A nanobody against bacterial methylmalonyl-CoA epimerase

A phenylalanine sits in a loop of bacterial methylmalonyl-CoA epimerase, offering its ring to our nanobody amid acidic residues and exposed backbone. What belongs opposite such a surface? The structures and outcomes here are all computed predictions, with no affinity measurement behind them.

The target is: MDWKDWQVHHIGIVVEDIDEAKKTYEEVFGLEVVNVFDVEAFSAKVAFLPVKNTYIELVQPTNPEDGLGKFLKRGGGMHHICYEVEDIDAAMEELKKKNVRSVTGEPQHTPCFEKVLFLHPKDTGNVLIEVVEKATCKLPGAKY

The starting nanobody is: EVQLVESGGGLVQAGGSLRLSCVASGITIEKRLMAWYRQPPGNERDWVATIYKEETNYADSVKGRFTVSRDNAKNTLYLQMNSLEPEDTATYYCWDFNNMIWGQGTLVTVSS

The predicted pose of the binder on its target:
């Protein structure tokens, strides 16, 4: 596995209200929301703001009793970094050699990302790291 | 508090069938993104099946033999396992994506 080919796909930030949170990025940093999705599977509404070579992902939980909603109750903010790789199984094998655990062992299989891996935060400096392969489906289109 | 409790494991001969149950509390499983994993003795957890709404996906090793389903009235996720093989021996776990939690697991042993 060639680690230099890893790409940050997005940085996930949990916010109470996307419409309020996006104003800072639009007004202060000149970024624009390009896509807004309802991601029902994860009880969230998400908004993507592209920067040069990655995305800021604003995550608005839609169920306060699910994991994202509980994170928001604890203050929200920076939640996860997502890397995109070409071969997640190879990535997992190299991470195991470095004593970095995955939360689930084998990657998760979801409707849109065929394989998704979360690394155990205690092994990565208390930062939730998500690793995905390129999506095999199209995410729902965004409307403003 | 969200809890998942698996049951239905046991000893079965190769070729046999079992149905596992995962009873959920603290969440409603209807239409929810959930999965079954299994951990063979001395190994990492392997993905078995995922269900979201009416859509299901399976690992190649169980496709055609295992079926994931749910009973919304009982708030219970099922795994129907047919044509069991010794390689299916593992502790089986229910997984809730949104809370990122496991159940306690239920042991399935398939004898030859």
């Amino acid at each position: 596995m060639d680690w230099k080919d890893w790409q940050v796909h997005h940085i996930g930030i949990v916010v109470e209200d996307i419409d309020e949170a996006k104003k800072t990025y639009e007004e202060v940093f000149g970024l624009e929301v390009v896509n807004v999705f309802d991601v029902e599977a994860f009880s969230a509404k998400v908004a993507f703001l592209p920067v040069k070579n990655t995305y800021i992902e604003l995550v608005q939980p839609t169920n306060p009793e699910d994991g994202l909603g509980k994170f928001l109750k604890r203050g929200g903010g920076m939640h996860h970094i997502c890397y995109e790789v070409e071969d997640i199984d190879a990535a997992m094998e190299e991470l195991k050699k470095k004593n970095v655990r995955s939360v689930t062992g084998e990657p998760q299989h979801t409707p849109c990302f065929e394989k998704v891996l979360f690394l155990h935060p205690k092994d990565t400096g208390n930062v939730l790291i998500e690793v995905v392969e390129k999506a095999t489906c199209k995410l729902p289109g965004a409307k403003y | 508090e969200v809890q998942l409790v698996e049951s239905g494991g046991g000893l079965v001969q190769a070729g046999g069938s079992l149905r596992l149950s995962c009873v959920a509390s603290g969440i409603t499983i209807e239409k929810r993104l959930m999965a079954w994993y299994r951990q063979p003795p001395g190994n990492e957890r392997d993905w078995v099946a995922t269900i979201y709404k009416e859509e299901t996906n399976y690992a190649d090793s169980v496709k055609g033999r295992f079926t994931v389903s749910r009973d919304n009235a009982k708030n219970t996720l099922y795994l129907q396992m047919n044509s069991l093989e010794p390689e299916d021996t593992a502790t089986y776990y229910c997984w809730d994506f949104n809370n990122m939690i496991w159940g306690q697991g239920t042991l399935v042993t398939v004898s030859s």

Numbering runs sequentially along each chain, without an antibody scheme. Every mutation is in the nanobody, and each mutant is compared with the parent, the best design so far.

Is the mutant with threonine 56 to isoleucine and methionine 100 to phenylalanine predicted to bind more strongly? No, it appears far weaker, with no reliable placement on the target. Thr56 in CDR2 has no lasting contact, while Met100 in CDR3 rests against the target's Val103 and Phe118. A rigid ring may fit poorly there, but either mutation could be responsible.

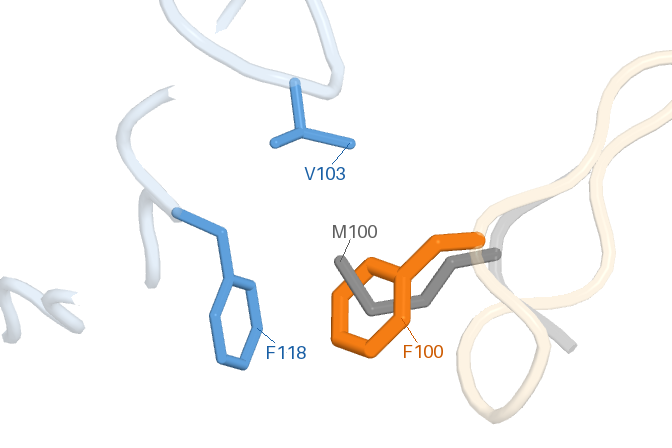
Methionine 100 to phenylalanine near Val103 and Phe118, with the old side chain gray, the new orange and target residues blue. Here and below, any dashes link polar atoms that lie close in one sampled model; only those that persist from model to model count as bonds in the text.

Do phenylalanine 97 to tyrosine and asparagine 99 to aspartate impair predicted binding? Yes, severely, leaving the pose uncertain. In the parent's CDR3, Phe97 lies against the target's Phe42 and Gln108, while Asn99 touches its Asp66 and hydrogen-bonds to its Gly67 backbone. Aspartate might be repelled by Asp66, though this pair cannot establish that.

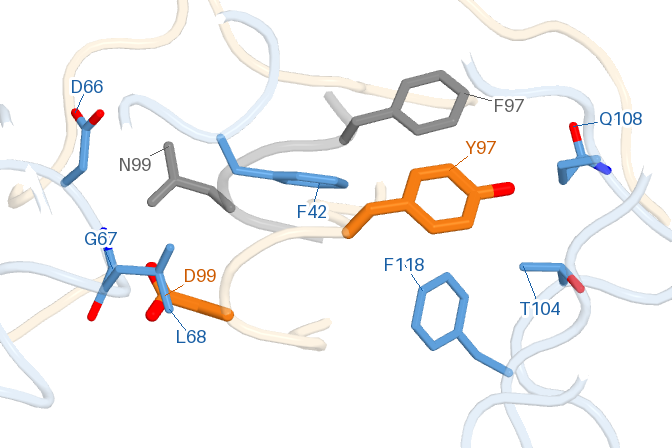
Phenylalanine 97 to tyrosine and asparagine 99 to aspartate near target Phe42, Asp66 and Gln108.

With arginine 32 to lysine and asparagine 98 to aspartate, is the mutant a stronger binder than the parent? No, it is predicted to be much weaker. Arg32 in CDR1 forms a salt bridge with the target's Asp66. Asn98 in CDR3 touches that aspartate and Phe42, and hydrogen-bonds to the target's Ser43 and the backbones of Ala41 and Gly67. Shortening the cation or trading a hydrogen-bond donor for negative charge could each explain why no convincing complex emerges.

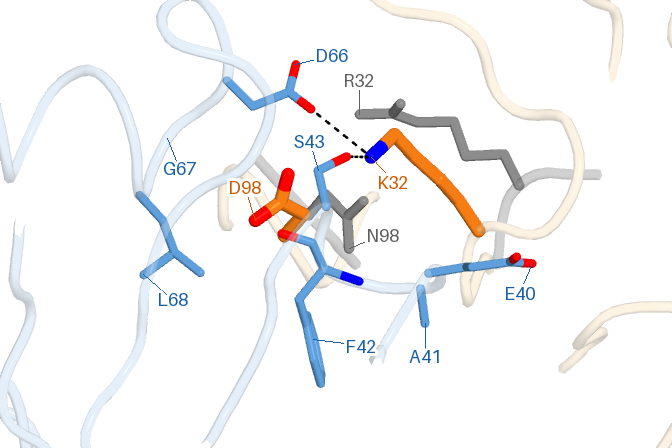
Arginine 32 to lysine and asparagine 98 to aspartate near target Phe42, Ser43 and Asp66.

Are tyrosine 52 to arginine and asparagine 99 to glutamine predicted to strengthen binding? No, it appears far weaker, without a settled pose. Tyr52 in CDR2 contacts the target's Ala41 and Pro111 and hydrogen-bonds to the Ala41 backbone. Arginine lacks its aromatic ring, and glutamine may overshoot Asn99's backbone partner.

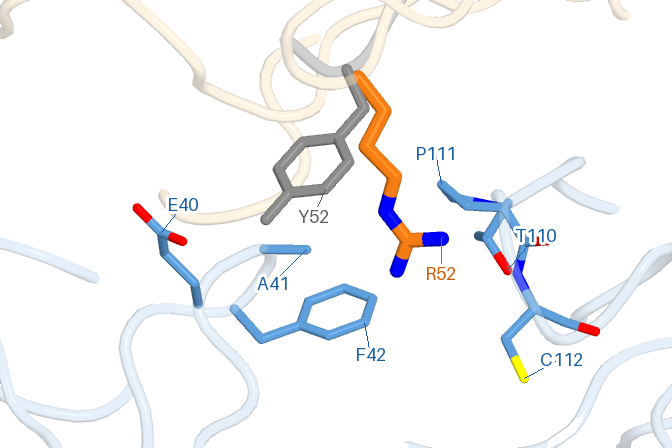
Tyrosine 52 to arginine near target Ala41 and Pro111.

Does asparagine 98 to serine impair binding? Yes, drastically in the prediction, and the nanobody cannot be placed with confidence. This single mutation shows that Asn98 matters. Serine is polar too, but probably too short to reproduce the amide's contacts around the target's Ala41, Ser43 and Asp66.

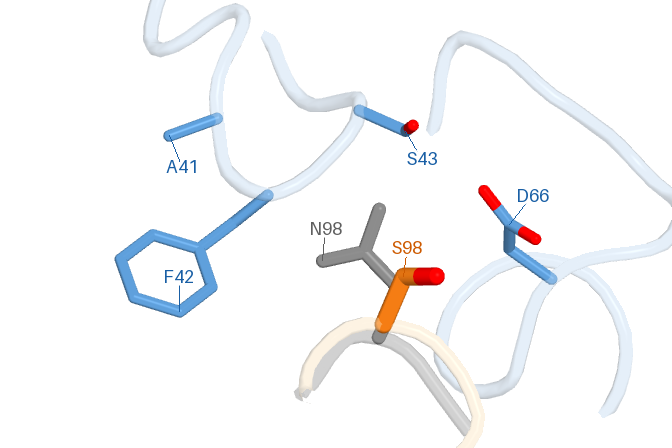
Asparagine 98 to serine near target Ala41, Ser43 and Asp66.

Do asparagine 98 to tyrosine and asparagine 99 to isoleucine make a stronger binder? No, a far weaker one is expected, with no dependable pose. Both amides by the target's Asp66 give way to bulkier, greasier side chains, which plausibly suit this polar patch badly.

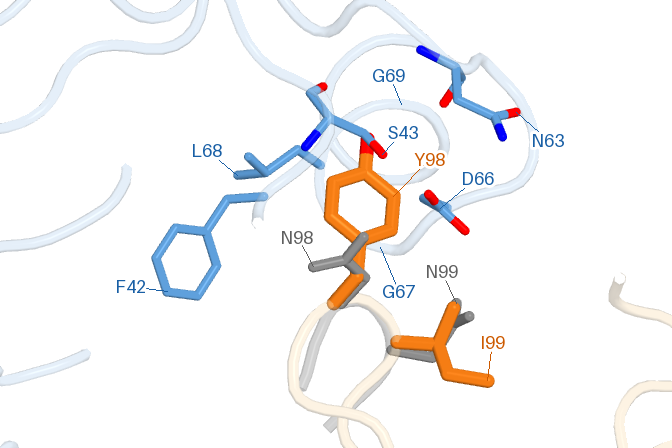
Asparagine 98 to tyrosine and asparagine 99 to isoleucine near target Phe42, Asp66 and Gly67.

Is the mutant with threonine 50 to tyrosine and phenylalanine 97 to tyrosine predicted to bind more strongly? Yes, it appears stronger, and it becomes the parent. In CDR2, Thr50 gives up a hydrogen bond to the target's His109 backbone, but Tyr50 spreads across His109, Thr110 and Pro111. Tyr97 keeps its contacts with the target's Phe42 and Gln108, adds Thr110, and takes over bonding to the His109 backbone. The two seem complementary, so neither earns the credit alone. Tyr97 is evidently acceptable in this company, which casts more suspicion on the earlier Asp99.

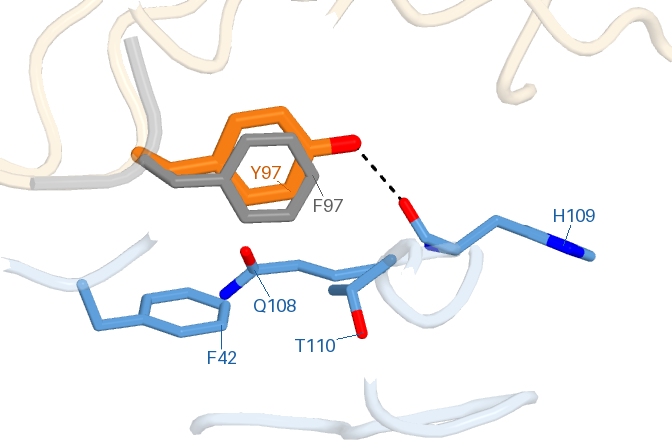
Phenylalanine 97 to tyrosine near target Phe42, Gln108, His109 and Thr110.

Does tyrosine 50 to lysine impair predicted binding? Yes, heavily, and the pose becomes unreliable. A flexible, charged chain is presumably a poor substitute for a ring lying along the target's His109 to Pro111.

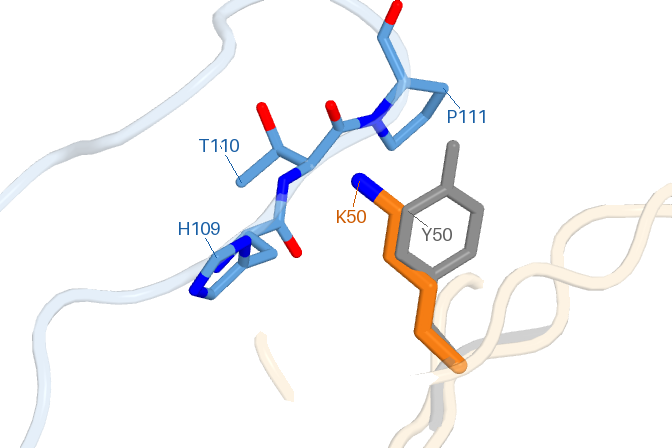
Tyrosine 50 to lysine near target His109, Thr110 and Pro111.

Is the mutant with leucine 33 to isoleucine and methionine 100 to phenylalanine stronger than the parent? No, it is modelled as much weaker, with no clear docking position. Leu33 in CDR1 now touches the target's Phe42 and Pro111, and shifting its branch could disturb that fit. Phe100, replacing the methionine against the target's Val103 and Phe118, is again suspect but again accompanied.

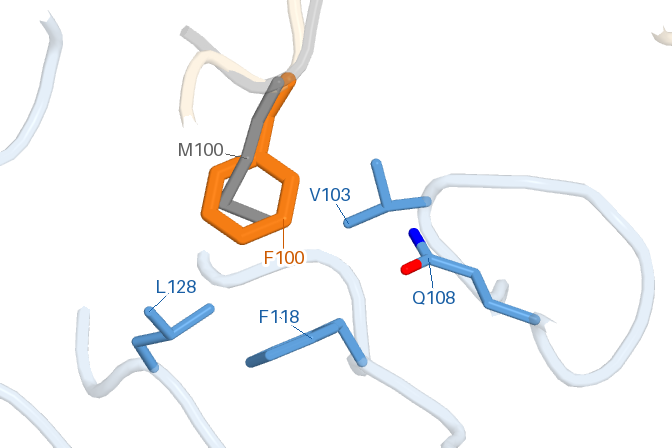
Methionine 100 to phenylalanine near target Val103 and Phe118.

Is tyrosine 50 to isoleucine predicted to strengthen binding? No, it appears far weaker, lacking a trustworthy pose. Hydrophobicity alone seems insufficient: isoleucine offers the target's His109 loop neither tyrosine's broad face nor the original threonine's hydrogen bond.

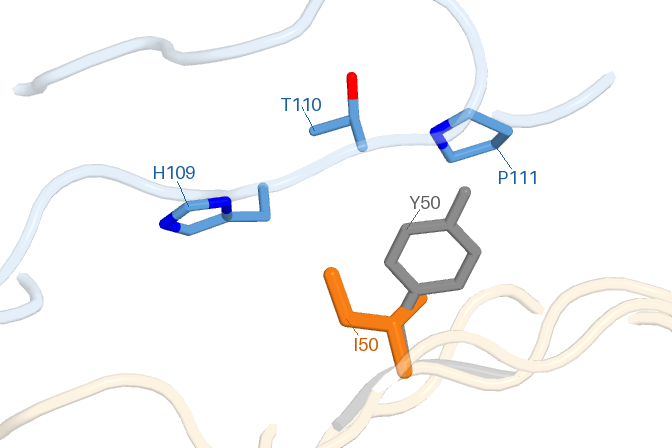
Tyrosine 50 to isoleucine near target His109, Thr110 and Pro111.

Does tyrosine 97 to leucine impair binding? Yes, the predicted loss is large, and the arrangement uncertain. Leucine cannot hydrogen-bond to the target's His109 backbone, but neither could the original phenylalanine. The missing ring against the target's Phe42 and Gln108 is therefore a likely part of the cost.

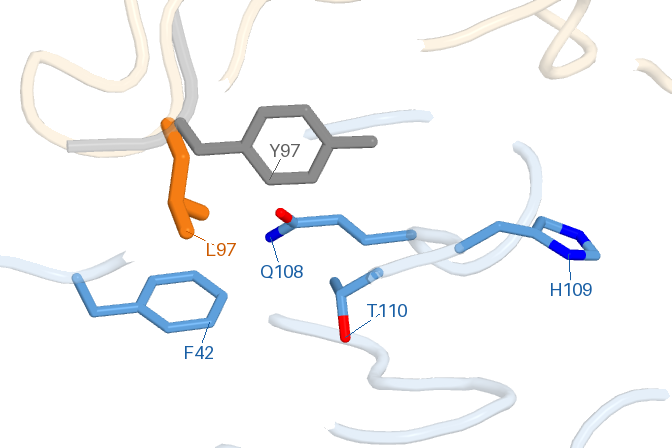
Tyrosine 97 to leucine near target Phe42, Gln108 and His109.

Do tyrosine 52 to aspartate and lysine 53 to tyrosine give a stronger binder? No, the computed binding is far weaker, with no credible complex. Lys53 in CDR2 normally pairs with the target's Glu40. This mutant removes that positive charge, adds an acid nearby and loses the ring on the target's Pro111, any of which might hurt.

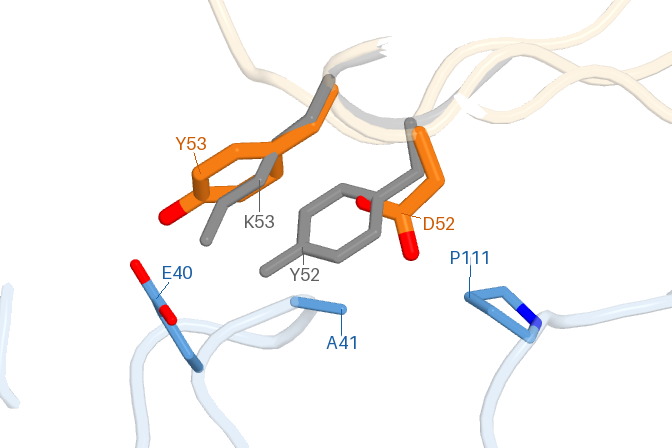
Tyrosine 52 to aspartate and lysine 53 to tyrosine near target Glu40, Ala41 and Pro111.

Is the mutant with tyrosine 50 to lysine and tyrosine 52 to valine predicted to bind more strongly? No, it appears much weaker and finds no definite position. Both CDR2 rings touching the target's Pro111 are gone. Since Lys50 is damaging alone, we learn little about valine.

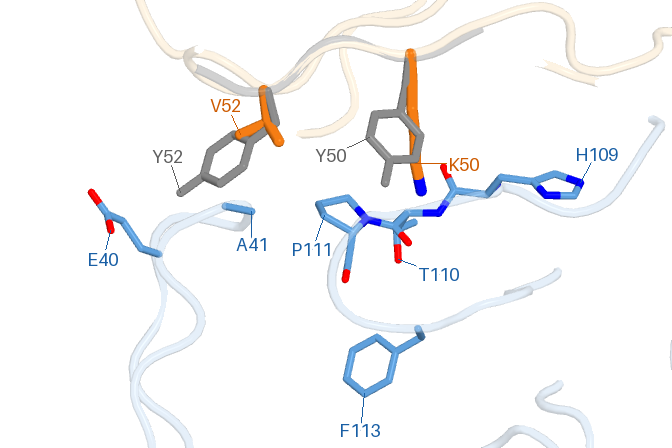
Tyrosine 50 to lysine and tyrosine 52 to valine near target Ala41, His109 and Pro111.

Does isoleucine 29 to leucine impair binding? No, it improves predicted binding, and this mutant becomes the parent. Neither side chain at this CDR1 position keeps contact with the target, so the contacts do not explain the gain. An effect on loop shape is only a guess.

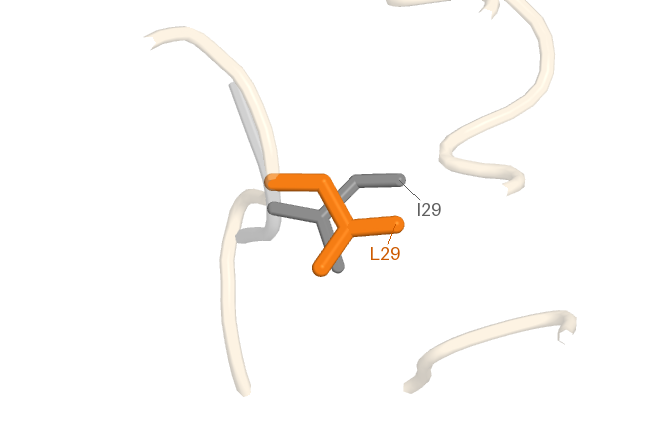
Isoleucine 29 to leucine, with no target residue near enough to draw.

Does tyrosine 52 to leucine make a stronger binder than this parent? No, a far weaker one is predicted, its placement doubtful. Here position 52 changes alone. Leucine keeps hydrophobic bulk, suggesting that the target's Ala41 and Pro111 need tyrosine's flat ring, its hydrogen bond, or both.

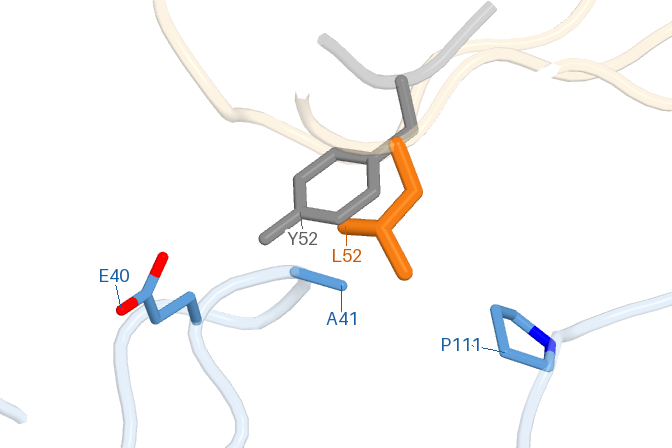
Tyrosine 52 to leucine near target Glu40, Ala41 and Pro111.

Is tyrosine 50 to lysine predicted to strengthen binding with Leu29 present? No, it again appears far weaker, without a secure pose. Leu29 apparently cannot compensate for losing the ring against the target's His109 to Pro111.

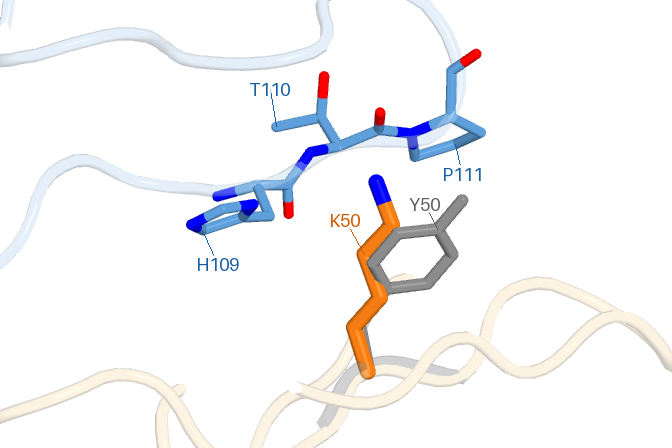
Tyrosine 50 to lysine near target His109, Thr110 and Pro111.

Do tyrosine 52 to lysine and tyrosine 97 to leucine impair predicted binding? Yes, greatly, leaving the complex unresolved. Each removes a ring and a hydrogen bond to target backbone, at Ala41 and His109 respectively. Leu97 is already costly alone, so the lysine's share is unknown.

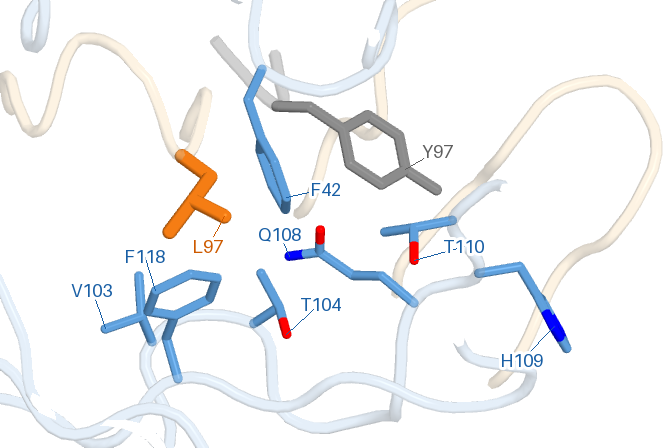
Tyrosine 97 to leucine near target Phe42, Gln108 and His109.

With glutamate 30 to aspartate and asparagine 57 to arginine, is the mutant a stronger binder? Yes, it is predicted to be stronger, and both mutations are kept. Position 30 in CDR1 has no steady partner before or after. In CDR2, Asn57 has none either, but Arg57 forms a salt bridge with the target's Glu114, despite the like charge of the target's Lys138 nearby. That bridge is a plausible source of the gain, though Asp30 may contribute.

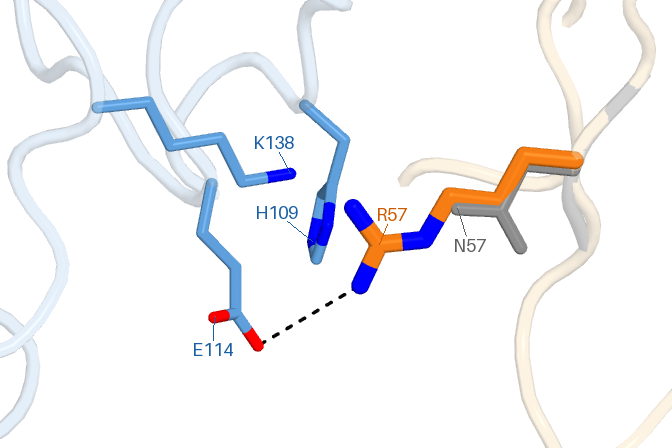
Asparagine 57 to arginine near target His109, Glu114 and Lys138.

This last mutant is the best overall, carrying Leu29, Asp30, Tyr50, Arg57 and Tyr97. Its predicted binding is far better than the starting design's, although the modelled interface is only moderately certain.

Its sequence is: EVQLVESGGGLVQAGGSLRLSCVASGITLDKRLMAWYRQPPGNERDWVAYIYKEETRYADSVKGRFTVSRDNAKNTLYLQMNSLEPEDTATYYCWDYNNMIWGQGTLVTVSS

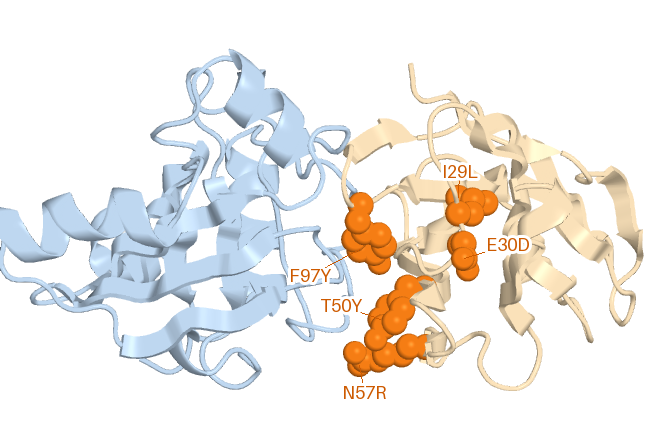
The final complex, with the target pale blue, the nanobody pale orange and the changed side chains as orange spheres.

So what does this target want? The predictions favor aromatic rings against its Ala41, Phe42 and Gln108 to Pro111, supplied by nanobody tyrosines 50, 52 and 97, the latter two also hydrogen-bonding to target backbone. They favor a compact amide at 98 and, less directly, at 99. Nanobody Arg32, Lys53 and Arg57 meet the target's Asp66, Glu40 and Glu114 with positive charge, although none is tested alone. Leu33 and Met100 add hydrophobic contact, and Leu29 is preferred for reasons unseen. The nanobody's Tyr37, Trp47, Trp95 and Trp102 cover the target's Val103 to His109 and remain unvaried.

The predictions argue most clearly against aliphatic replacements for the three tyrosines, lysine at 50 and shortening Asn98. More tentatively, they discourage phenylalanine at 100 and new acids facing the target's Glu40 or Asp66.